A nanobody against a hotdog fold thioesterase

Our target was a hotdog fold thioesterase from Bacteroidota, and the binder was a nanobody. The site lay across several of the target's strands and their adjoining loops, where hydrophobic side chains sat among charged ones. All the structures and effects here came from a structural model, so they are plausible predictions that no experiment has checked.

The target sequence was: METLGVQFIERGKDFLLACMPIHSGVYQPMGCLHGGATVALAESTGSMLSLLYINRDNQCAMGLEISANHIRSKKEGTLFAKAEMLYNGKRTHVIQINIHDENKLLISFCKMTNIIYLKYPTH

The starting nanobody, numbered sequentially and not by an antibody scheme, was: QVQLQESGGGLVQSGGSLRLSCAASRNISRLVYMGWYRQAPGNQRELVASILNDGSTHYVDSVKGRFTISRDIAENTVYLQMNSLNPEDTAVYYCKGIQIVRGQKVEYWGKGTQVTVSS

The two are predicted to dock like this:
């Protein structure tokens, strides 16, 4: 299995920026960016943002659902994902993930819902 | 390689304003992230404001509504407009830029500019 090459670039209070190079491991059969790889970048970035918000000693985050609208195809270059916390609830995170290329053109618009729950008691 | 140079710091009275500039030697359009950070004596360097590759801006709560980050791509410069300053804003302010070069993250830092807010 080829790695996707996702790198986390920087974070602030309510955002996380990541990137992924477009290479042979992310192509569809026609040599274009695979929609599944784009969703994987979005999911990785959104999941990490949730983990930065919770107390991982006693909480877990689990992806409930992700939706994606693929706007543009791309053959080469770099994808940049920006995950932003739209709703930081006690049991639910709603996260917007917009993916742009190096020329700032929108590639995909994504939204992810994560469920936040308590771990089992440690005793 | 990008070199960053801050300017515009100084001494200002509480309630006053300053505009910091971060001039890049070139290629600001190639930076996927630029941010302002500050470090008061005895504290860790902390994020103040960010401008991302899509042009969106983000601020920490303590400066929201008072500080504005902006950029001028033609001048290769990022600005921080600082209004309603108080003594707690006293710090050395640093500019940071991030570039992805051949798949690798490269960080650039300026040398810093001192901001001192008197009561």
């Amino acid at each position: 299995m080829e790695t996707l090459g996702v790198q986390f670039i920087e974070r602030g209070k309510d955002f996380l920026l990541a990137c992924m190079p477009i290479h042979s491991g992310v192509y569809q059969p026609m040599g274009c960016l695979h929609g599944g790889a784009t969703v994987a970048l979005a999911e990785s970035t959104g999941s990490m943002l949730s983990l930065l918000y919770i107390n991982r000693d006693n909480q877990c985050a689990m992806g409930l659902e992700i939706s994606a609208n693929h706007i543009r195809s791309k053959k080469e270059g770099t994808l940049f994902a920006k995950a932003e916390m739209l709703y930081n609830g006690k049991r639910t995170h709603v996260i917007q993930i917009n993916i742009h290329d190096e020329n700032k053109l929108l590639i995909s618009f994504c939204k992810m819902t994560n469920i936040i729950y308590l771990k089992y008691p440690t005793h | 390689q990008v070199q960053l140079q801050e300017s515009g710091g100084g001494l200002v009275q509480s309630g006053g304003s300053l505009r910091l500039s971060c001039a890049a030697s070139r290629n600001i359009s190639r930076l996927v992230y630029m941010g302002w950070y500050r470090q008061a004596p005895g504290n860790q360097r902390e994020l103040v404001a960010s401008i991302l590759n899509d042009g969106s801006t983000h601020y920490v709560d303590s400066v929201k509504g008072r500080f504005t980050i902006s950029r001028d791509i033609a001048e290769n410069t990022v600005y921080l407009q600082m209004n309603s300053l108080n003594p707690e804003d006293t710090a050395v302010y640093y500019c940071k830029g991030i570039q992805i070069v051949r798949g690798q993250k490269v960080e650039y830092w300026g040398k810093g500019t001192q901001v001192t807010v008197s009561s």

At the outset, the binder's Val32, Ile98, Ile100 and Lys105 gathered around target Ile9. Next door, target Glu10 took a hydrogen bond from binder Tyr37 and formed a salt bridge with binder Lys96, while CDR2 lay against target Phe15 and Lys82. Each mutant was compared with the best design so far, which I'll call the parent sequence.

The first mutant changed aspartate 54 to asparagine and histidine 58 to asparagine, both in CDR2. Predicted affinity was higher, and both swaps were kept. Position 54 traded a salt bridge with target Lys82 for contact with target Phe80 and Glu102 and a hydrogen bond to the backbone of Asp101. Position 58 left target Asp14 and Glu84, stayed on Phe15, and hydrogen bonded to Lys82. The pose shifted too, bringing binder Tyr33 and Leu52 onto target Leu17. A neutral amide plausibly suited those acidic neighbours of position 54, but neither swap can be credited alone.

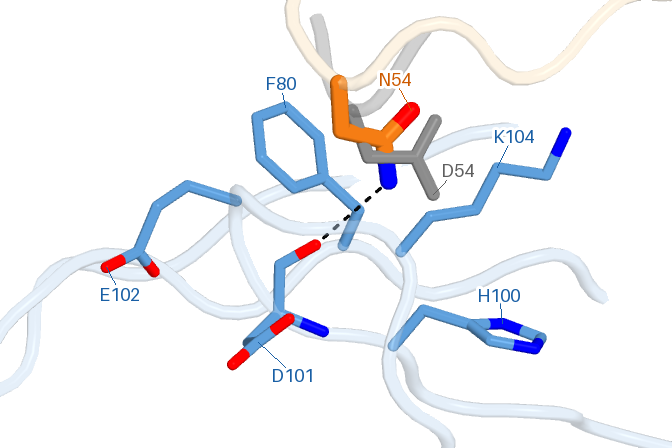
Aspartate 54 to asparagine, with the old binder laid onto the new pose, the old side chain gray, the new one orange, and target residues including Phe80, Asp101 and Glu102 blue. Each close-up shows one of several predicted models, with close polar atoms joined by dashes; only those that persist from model to model count as bonds in the text.

In CDR1, changing tyrosine 33 to valine greatly reduced predicted binding. The ring had spanned target Ile9, Glu10 and Leu17, whereas valine reached only Ile9. Some contacts appeared elsewhere, but binder Lys96 lost its salt bridge and binder Lys105 its hydrogen bond to the Ile9 backbone. The large aromatic side chain probably helped hold those partners in register.

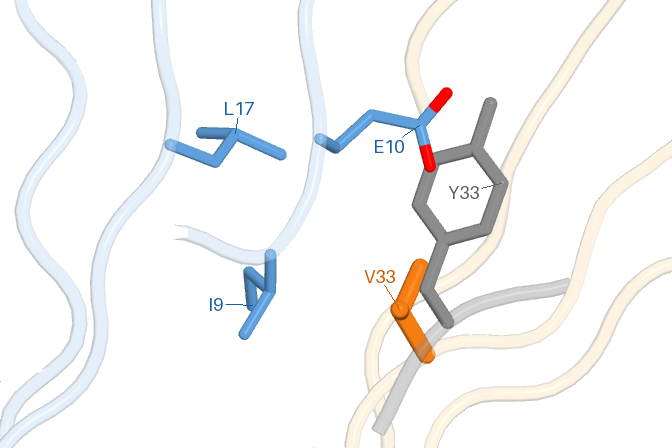
Tyrosine 33 to valine, beside target Ile9, Glu10 and Leu17.

Next came serine 56 to glutamine in CDR2, which gave a far poorer predicted binder. Serine had only grazed target Lys104, and glutamine brushed Lys82, His100 and Lys104 without settling against them. Meanwhile, binder Val32 and Lys105 lost their hold on target Ile9. The longer side chain apparently disturbed the fit elsewhere while gaining little locally.

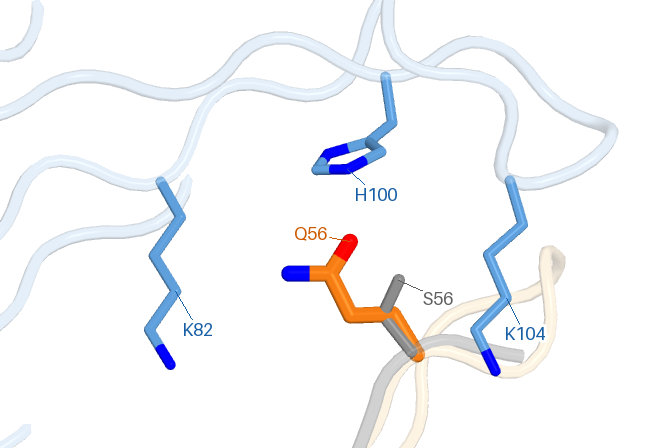
Serine 56 to glutamine, with target Lys82, His100 and Lys104.

Swapping asparagine 54 to arginine was predicted to destabilize the complex severely. The nanobody could not be placed reliably, so there were no new contacts to read. Although the nearby target Glu102 might seem to invite a positive charge, arginine may have been too long to keep asparagine's backbone hydrogen bond.

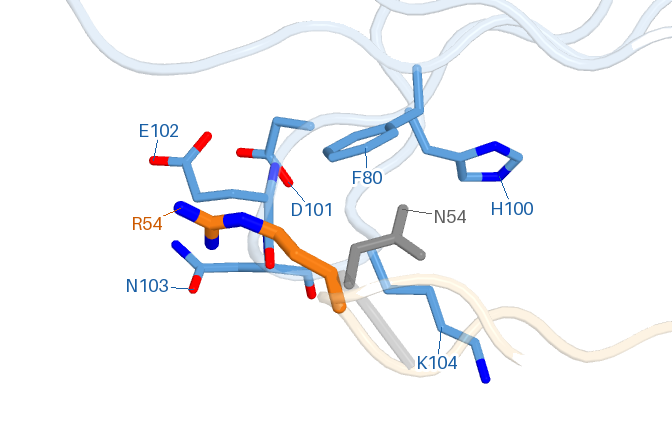
Asparagine 54 to arginine, overlaid on the parent pose near target Phe80, Asp101, Glu102 and Lys104.

One position earlier, asparagine 53 to lysine improved predicted binding and entered the parent sequence. Asparagine had hardly reached target Phe80, but lysine rested against it, and binder Ser56 now made firmer contact with target Lys104. Remember that lysine carries a hydrocarbon stretch beneath its charge, which probably suited the aromatic ring.

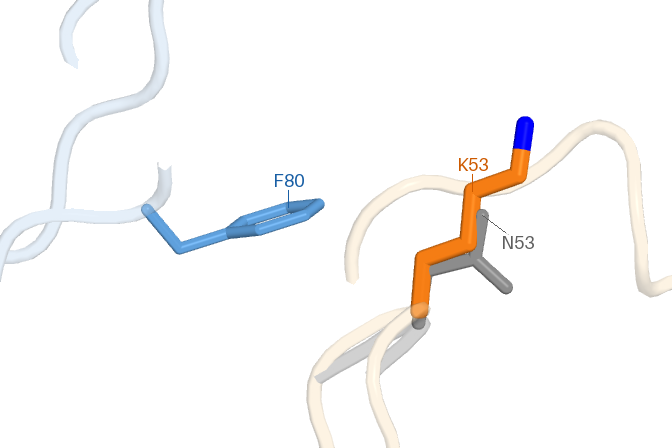
Asparagine 53 to lysine, next to target Phe80.

With valine 101 to isoleucine, in CDR3, predicted binding was essentially unchanged, and valine stayed. Neither side chain made lasting contact with the target, so the extra carbon presumably had nothing to act on.

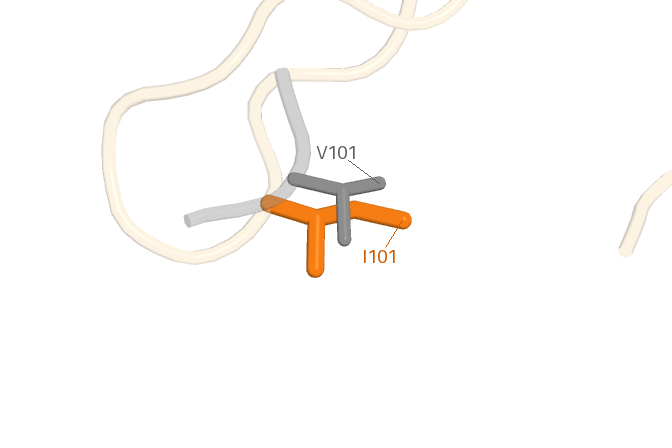
Valine 101 to isoleucine, with no target residue near enough to draw.

Serine 56 to glutamine then came up again, now alongside Lys53. This mutant outperformed the parent sequence in silico and replaced it. Where serine had met only target Lys104, glutamine lay against both His100 and Lys104, and the contacts at target Ile9 survived. The two backgrounds differed only at position 53, so I infer that the lysine seated CDR2 in a way that accommodated glutamine. A swap's value can depend on its neighbours.

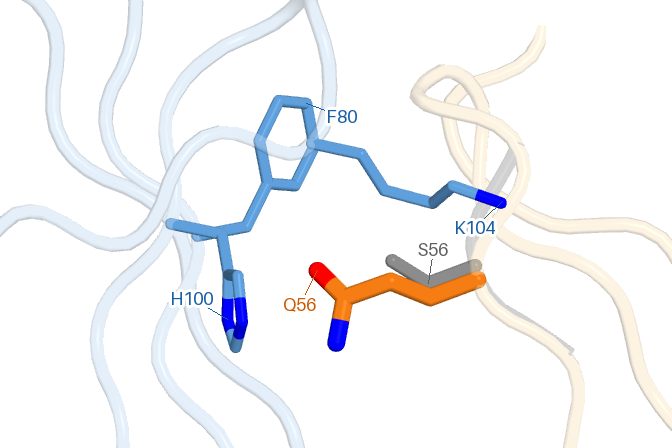
Serine 56 to glutamine, among target Phe80, His100 and Lys104.

A double mutant combined tyrosine 33 to arginine with asparagine 54 to tyrosine, and its predicted affinity was far lower. No dependable binding geometry emerged. It replaced both the ring that had covered target Ile9 and Leu17 and the amide that had bonded to target Asp101, and either loss could have been responsible.

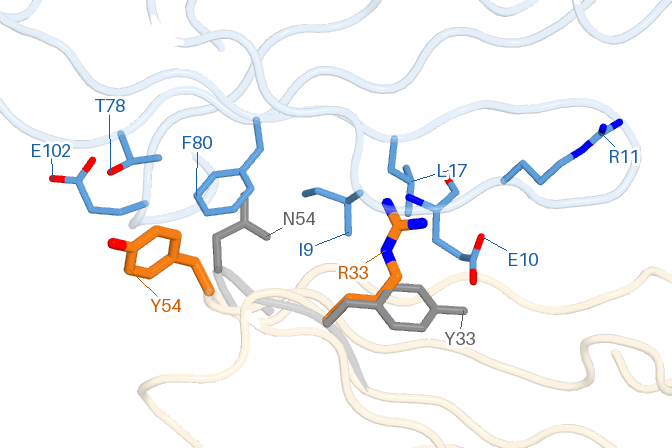
Tyrosine 33 to arginine and asparagine 54 to tyrosine, overlaid on the parent pose with target Ile9, Glu10, Leu17, Phe80 and Glu102.

Taking asparagine 54 to isoleucine produced a much poorer predicted binder, whose placement was uncertain. Isoleucine might have complemented target Phe80, but its side chain could not hydrogen bond to the Asp101 backbone, which suggests that hydrophobic contact was not enough here.

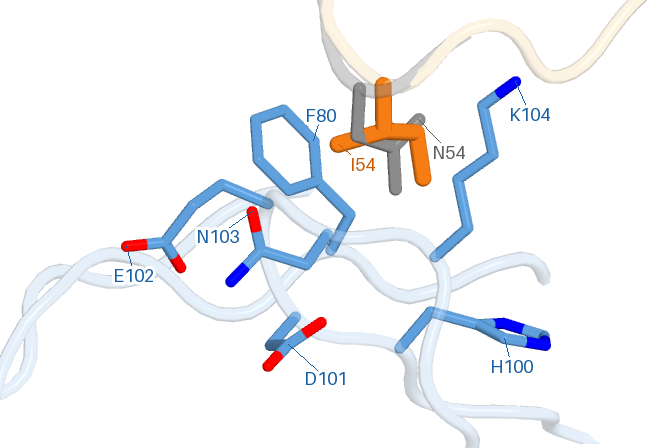
Asparagine 54 to isoleucine, near target Phe80, Asp101 and Glu102.

In CDR3, isoleucine 98 to histidine sharply reduced predicted binding. Isoleucine had nestled against target Ile9 and Glu10. Histidine kept the Glu10 contact and hydrogen bonded to the Ile9 backbone, and binder Asn54 picked up target Lys104. However, neither position 98 nor binder Lys105 still packed against Ile9. The new hydrogen bond seemingly could not repay that lost nonpolar contact.

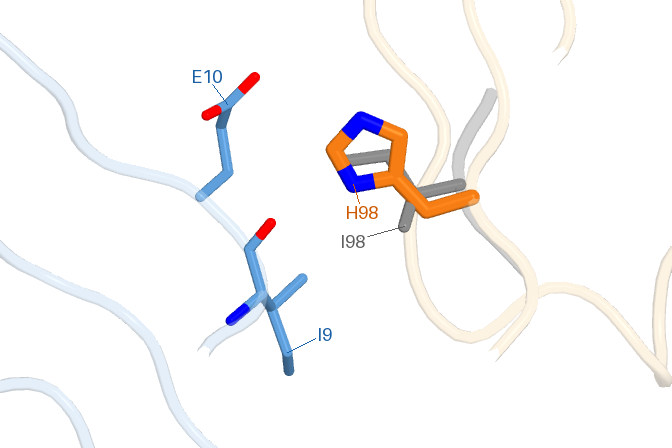
Isoleucine 98 to histidine, beside target Ile9 and Glu10.

Another CDR3 mutant paired lysine 96 to asparagine with glutamine 104 to tyrosine. It underperformed badly in silico and yielded no trustworthy pose. Binder Lys96 had formed the salt bridge to target Glu10, whereas binder Gln104 had only skimmed target Gln7. That makes the lost charge my first suspect, although the swaps were never separated.

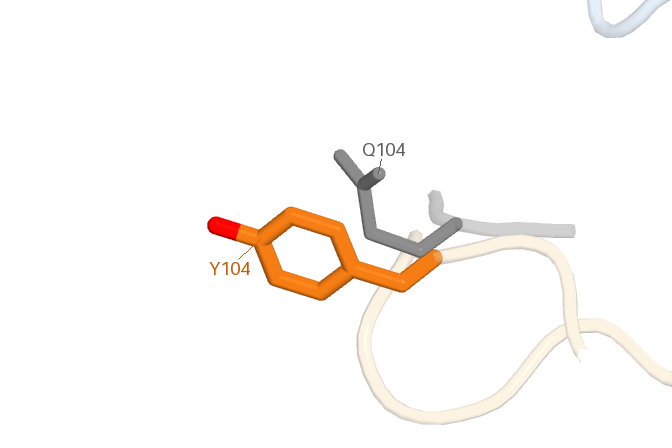
Glutamine 104 to tyrosine, overlaid on the parent pose, with no target residue within drawing range.

For asparagine 54 to valine, predicted affinity was much lower, and the binding mode was unresolved. Valine is close to asparagine in size, so bulk alone was an unlikely explanation. Like isoleucine, it branches near the backbone and has no polar group to offer target Asp101.

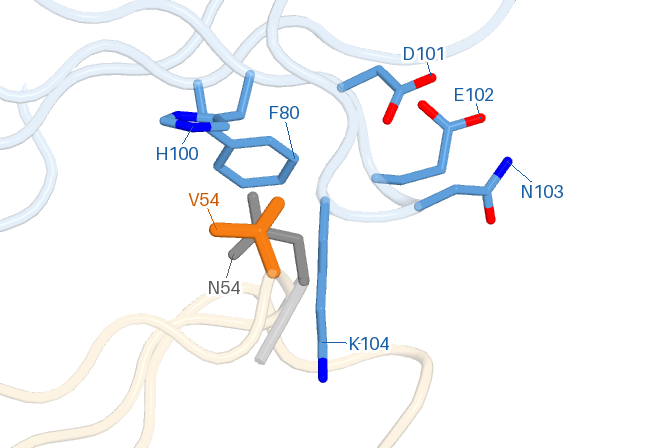
Asparagine 54 to valine, with target Phe80, Asp101 and Glu102.

Together, glutamine 56 to valine and isoleucine 98 to aspartate were predicted to destabilize the complex greatly, leaving no reliable arrangement to inspect. Valine may have been too short for glutamine's contacts with target His100 and Lys104, while aspartate would have put a negative charge beside target Glu10. Their shares of the loss remained unknown.

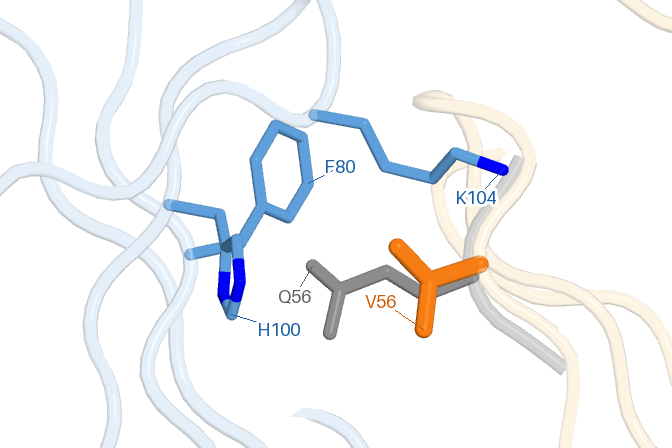
Glutamine 56 to valine, overlaid on the parent pose near target Phe80, His100 and Lys104.

At the same positions, glutamine 56 to serine with isoleucine 98 to valine gave a poorer predicted binder. Serine lost target His100 and scarcely reached Lys104, while valine kept no steady hold on Ile9 or Glu10. Binder Lys105 also left target Ile9 and bonded to the backbone of Phe8. Both side chains may have been too short, though undoing the earlier gain at 56 could itself explain the decline.

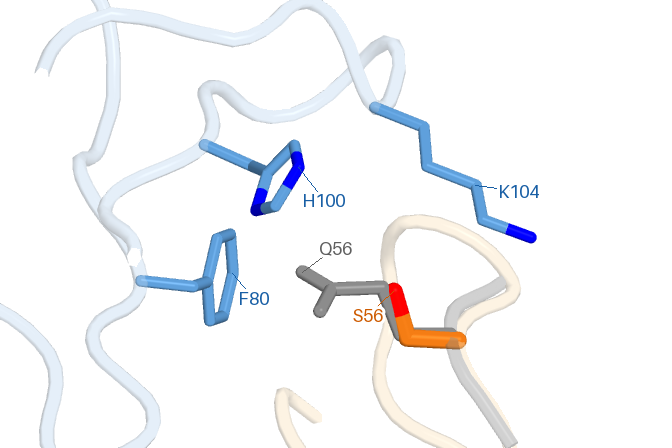
Glutamine 56 to serine, beside target Phe80, His100 and Lys104.

When CDR3 was changed from glutamate 107 to aspartate, predicted binding was drastically reduced, and the nanobody had no well-defined position. The glutamate had sat near target Glu10, like charge against like charge, and aspartate kept that charge on a shorter arm. The contacts did not explain so large an effect.

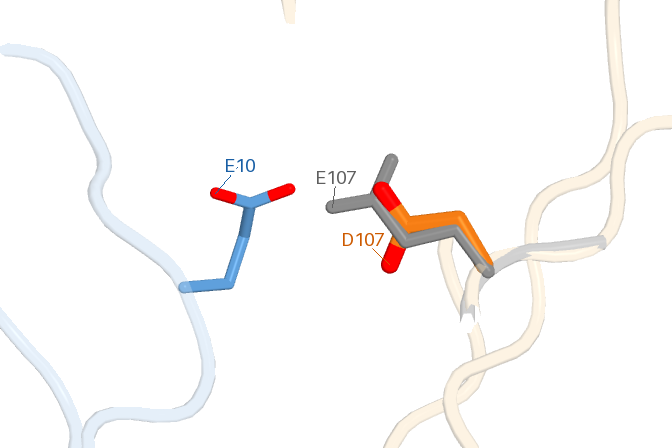
Glutamate 107 to aspartate, overlaid on the parent pose by target Glu10.

A mutant carrying tyrosine 33 to lysine and lysine 105 to serine underperformed by a wide margin in silico, with no credible docking. Both original residues had lain against target Ile9, with the tyrosine also covering Glu10 and Leu17 and the lysine bonding to the Ile9 backbone. Stripping that patch was a plausible cause, but I cannot assign it to either swap.

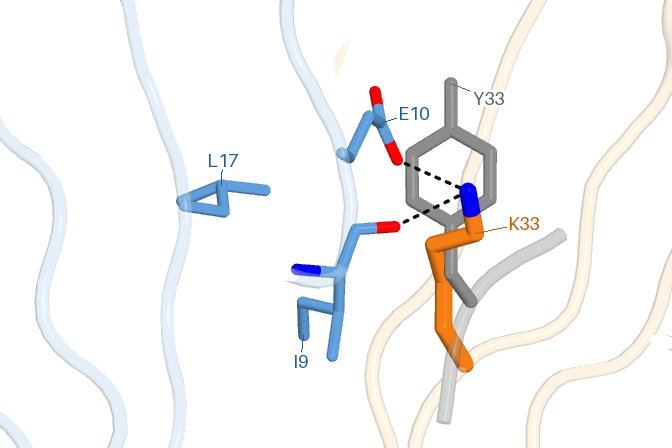
Tyrosine 33 to lysine, with target Ile9, Glu10 and Leu17.

The best design overall therefore carried four swaps, all in CDR2: asparagine 53 to lysine, aspartate 54 to asparagine, serine 56 to glutamine and histidine 58 to asparagine. Its predicted affinity was far higher than that of the starting nanobody, and its interface was modelled with confidence.

Its sequence was: QVQLQESGGGLVQSGGSLRLSCAASRNISRLVYMGWYRQAPGNQRELVASILKNGQTNYVDSVKGRFTISRDIAENTVYLQMNSLNPEDTAVYYCKGIQIVRGQKVEYWGKGTQVTVSS

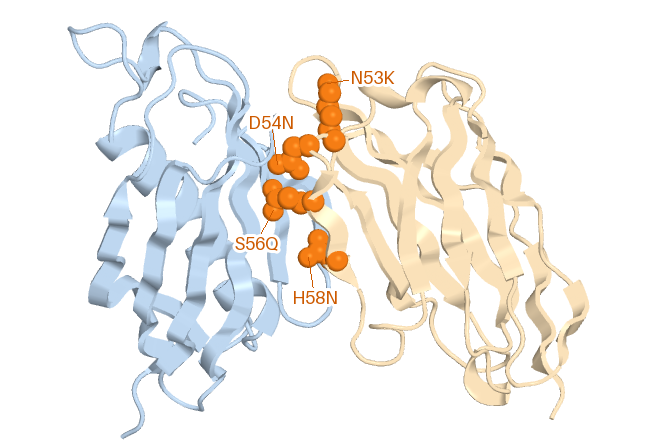
The whole final complex, with the target pale blue, the binder pale orange, and side chains that differ from the start as orange spheres.

So what did this target want from a binder? Around target Ile9, Glu10 and Leu17, the predictions favored a broad aromatic ring at binder position 33, a hydrophobic isoleucine at 98 and a long lysine at 105, with Tyr37 and Lys96 as polar partners for the glutamate. In CDR2, they favored lysine at 53 against target Phe80, a small amide at 54 for the Asp101 backbone, and asparagine at 58, tested only in combination, beside Phe15 and Lys82. Glutamine at 56, reaching target His100 and Lys104, was favored only with Lys53 in place. They argued against arginine or branched hydrophobic residues at 54, against shortening the binder's Glu107, and against swaps that thinned the packing around target Ile9.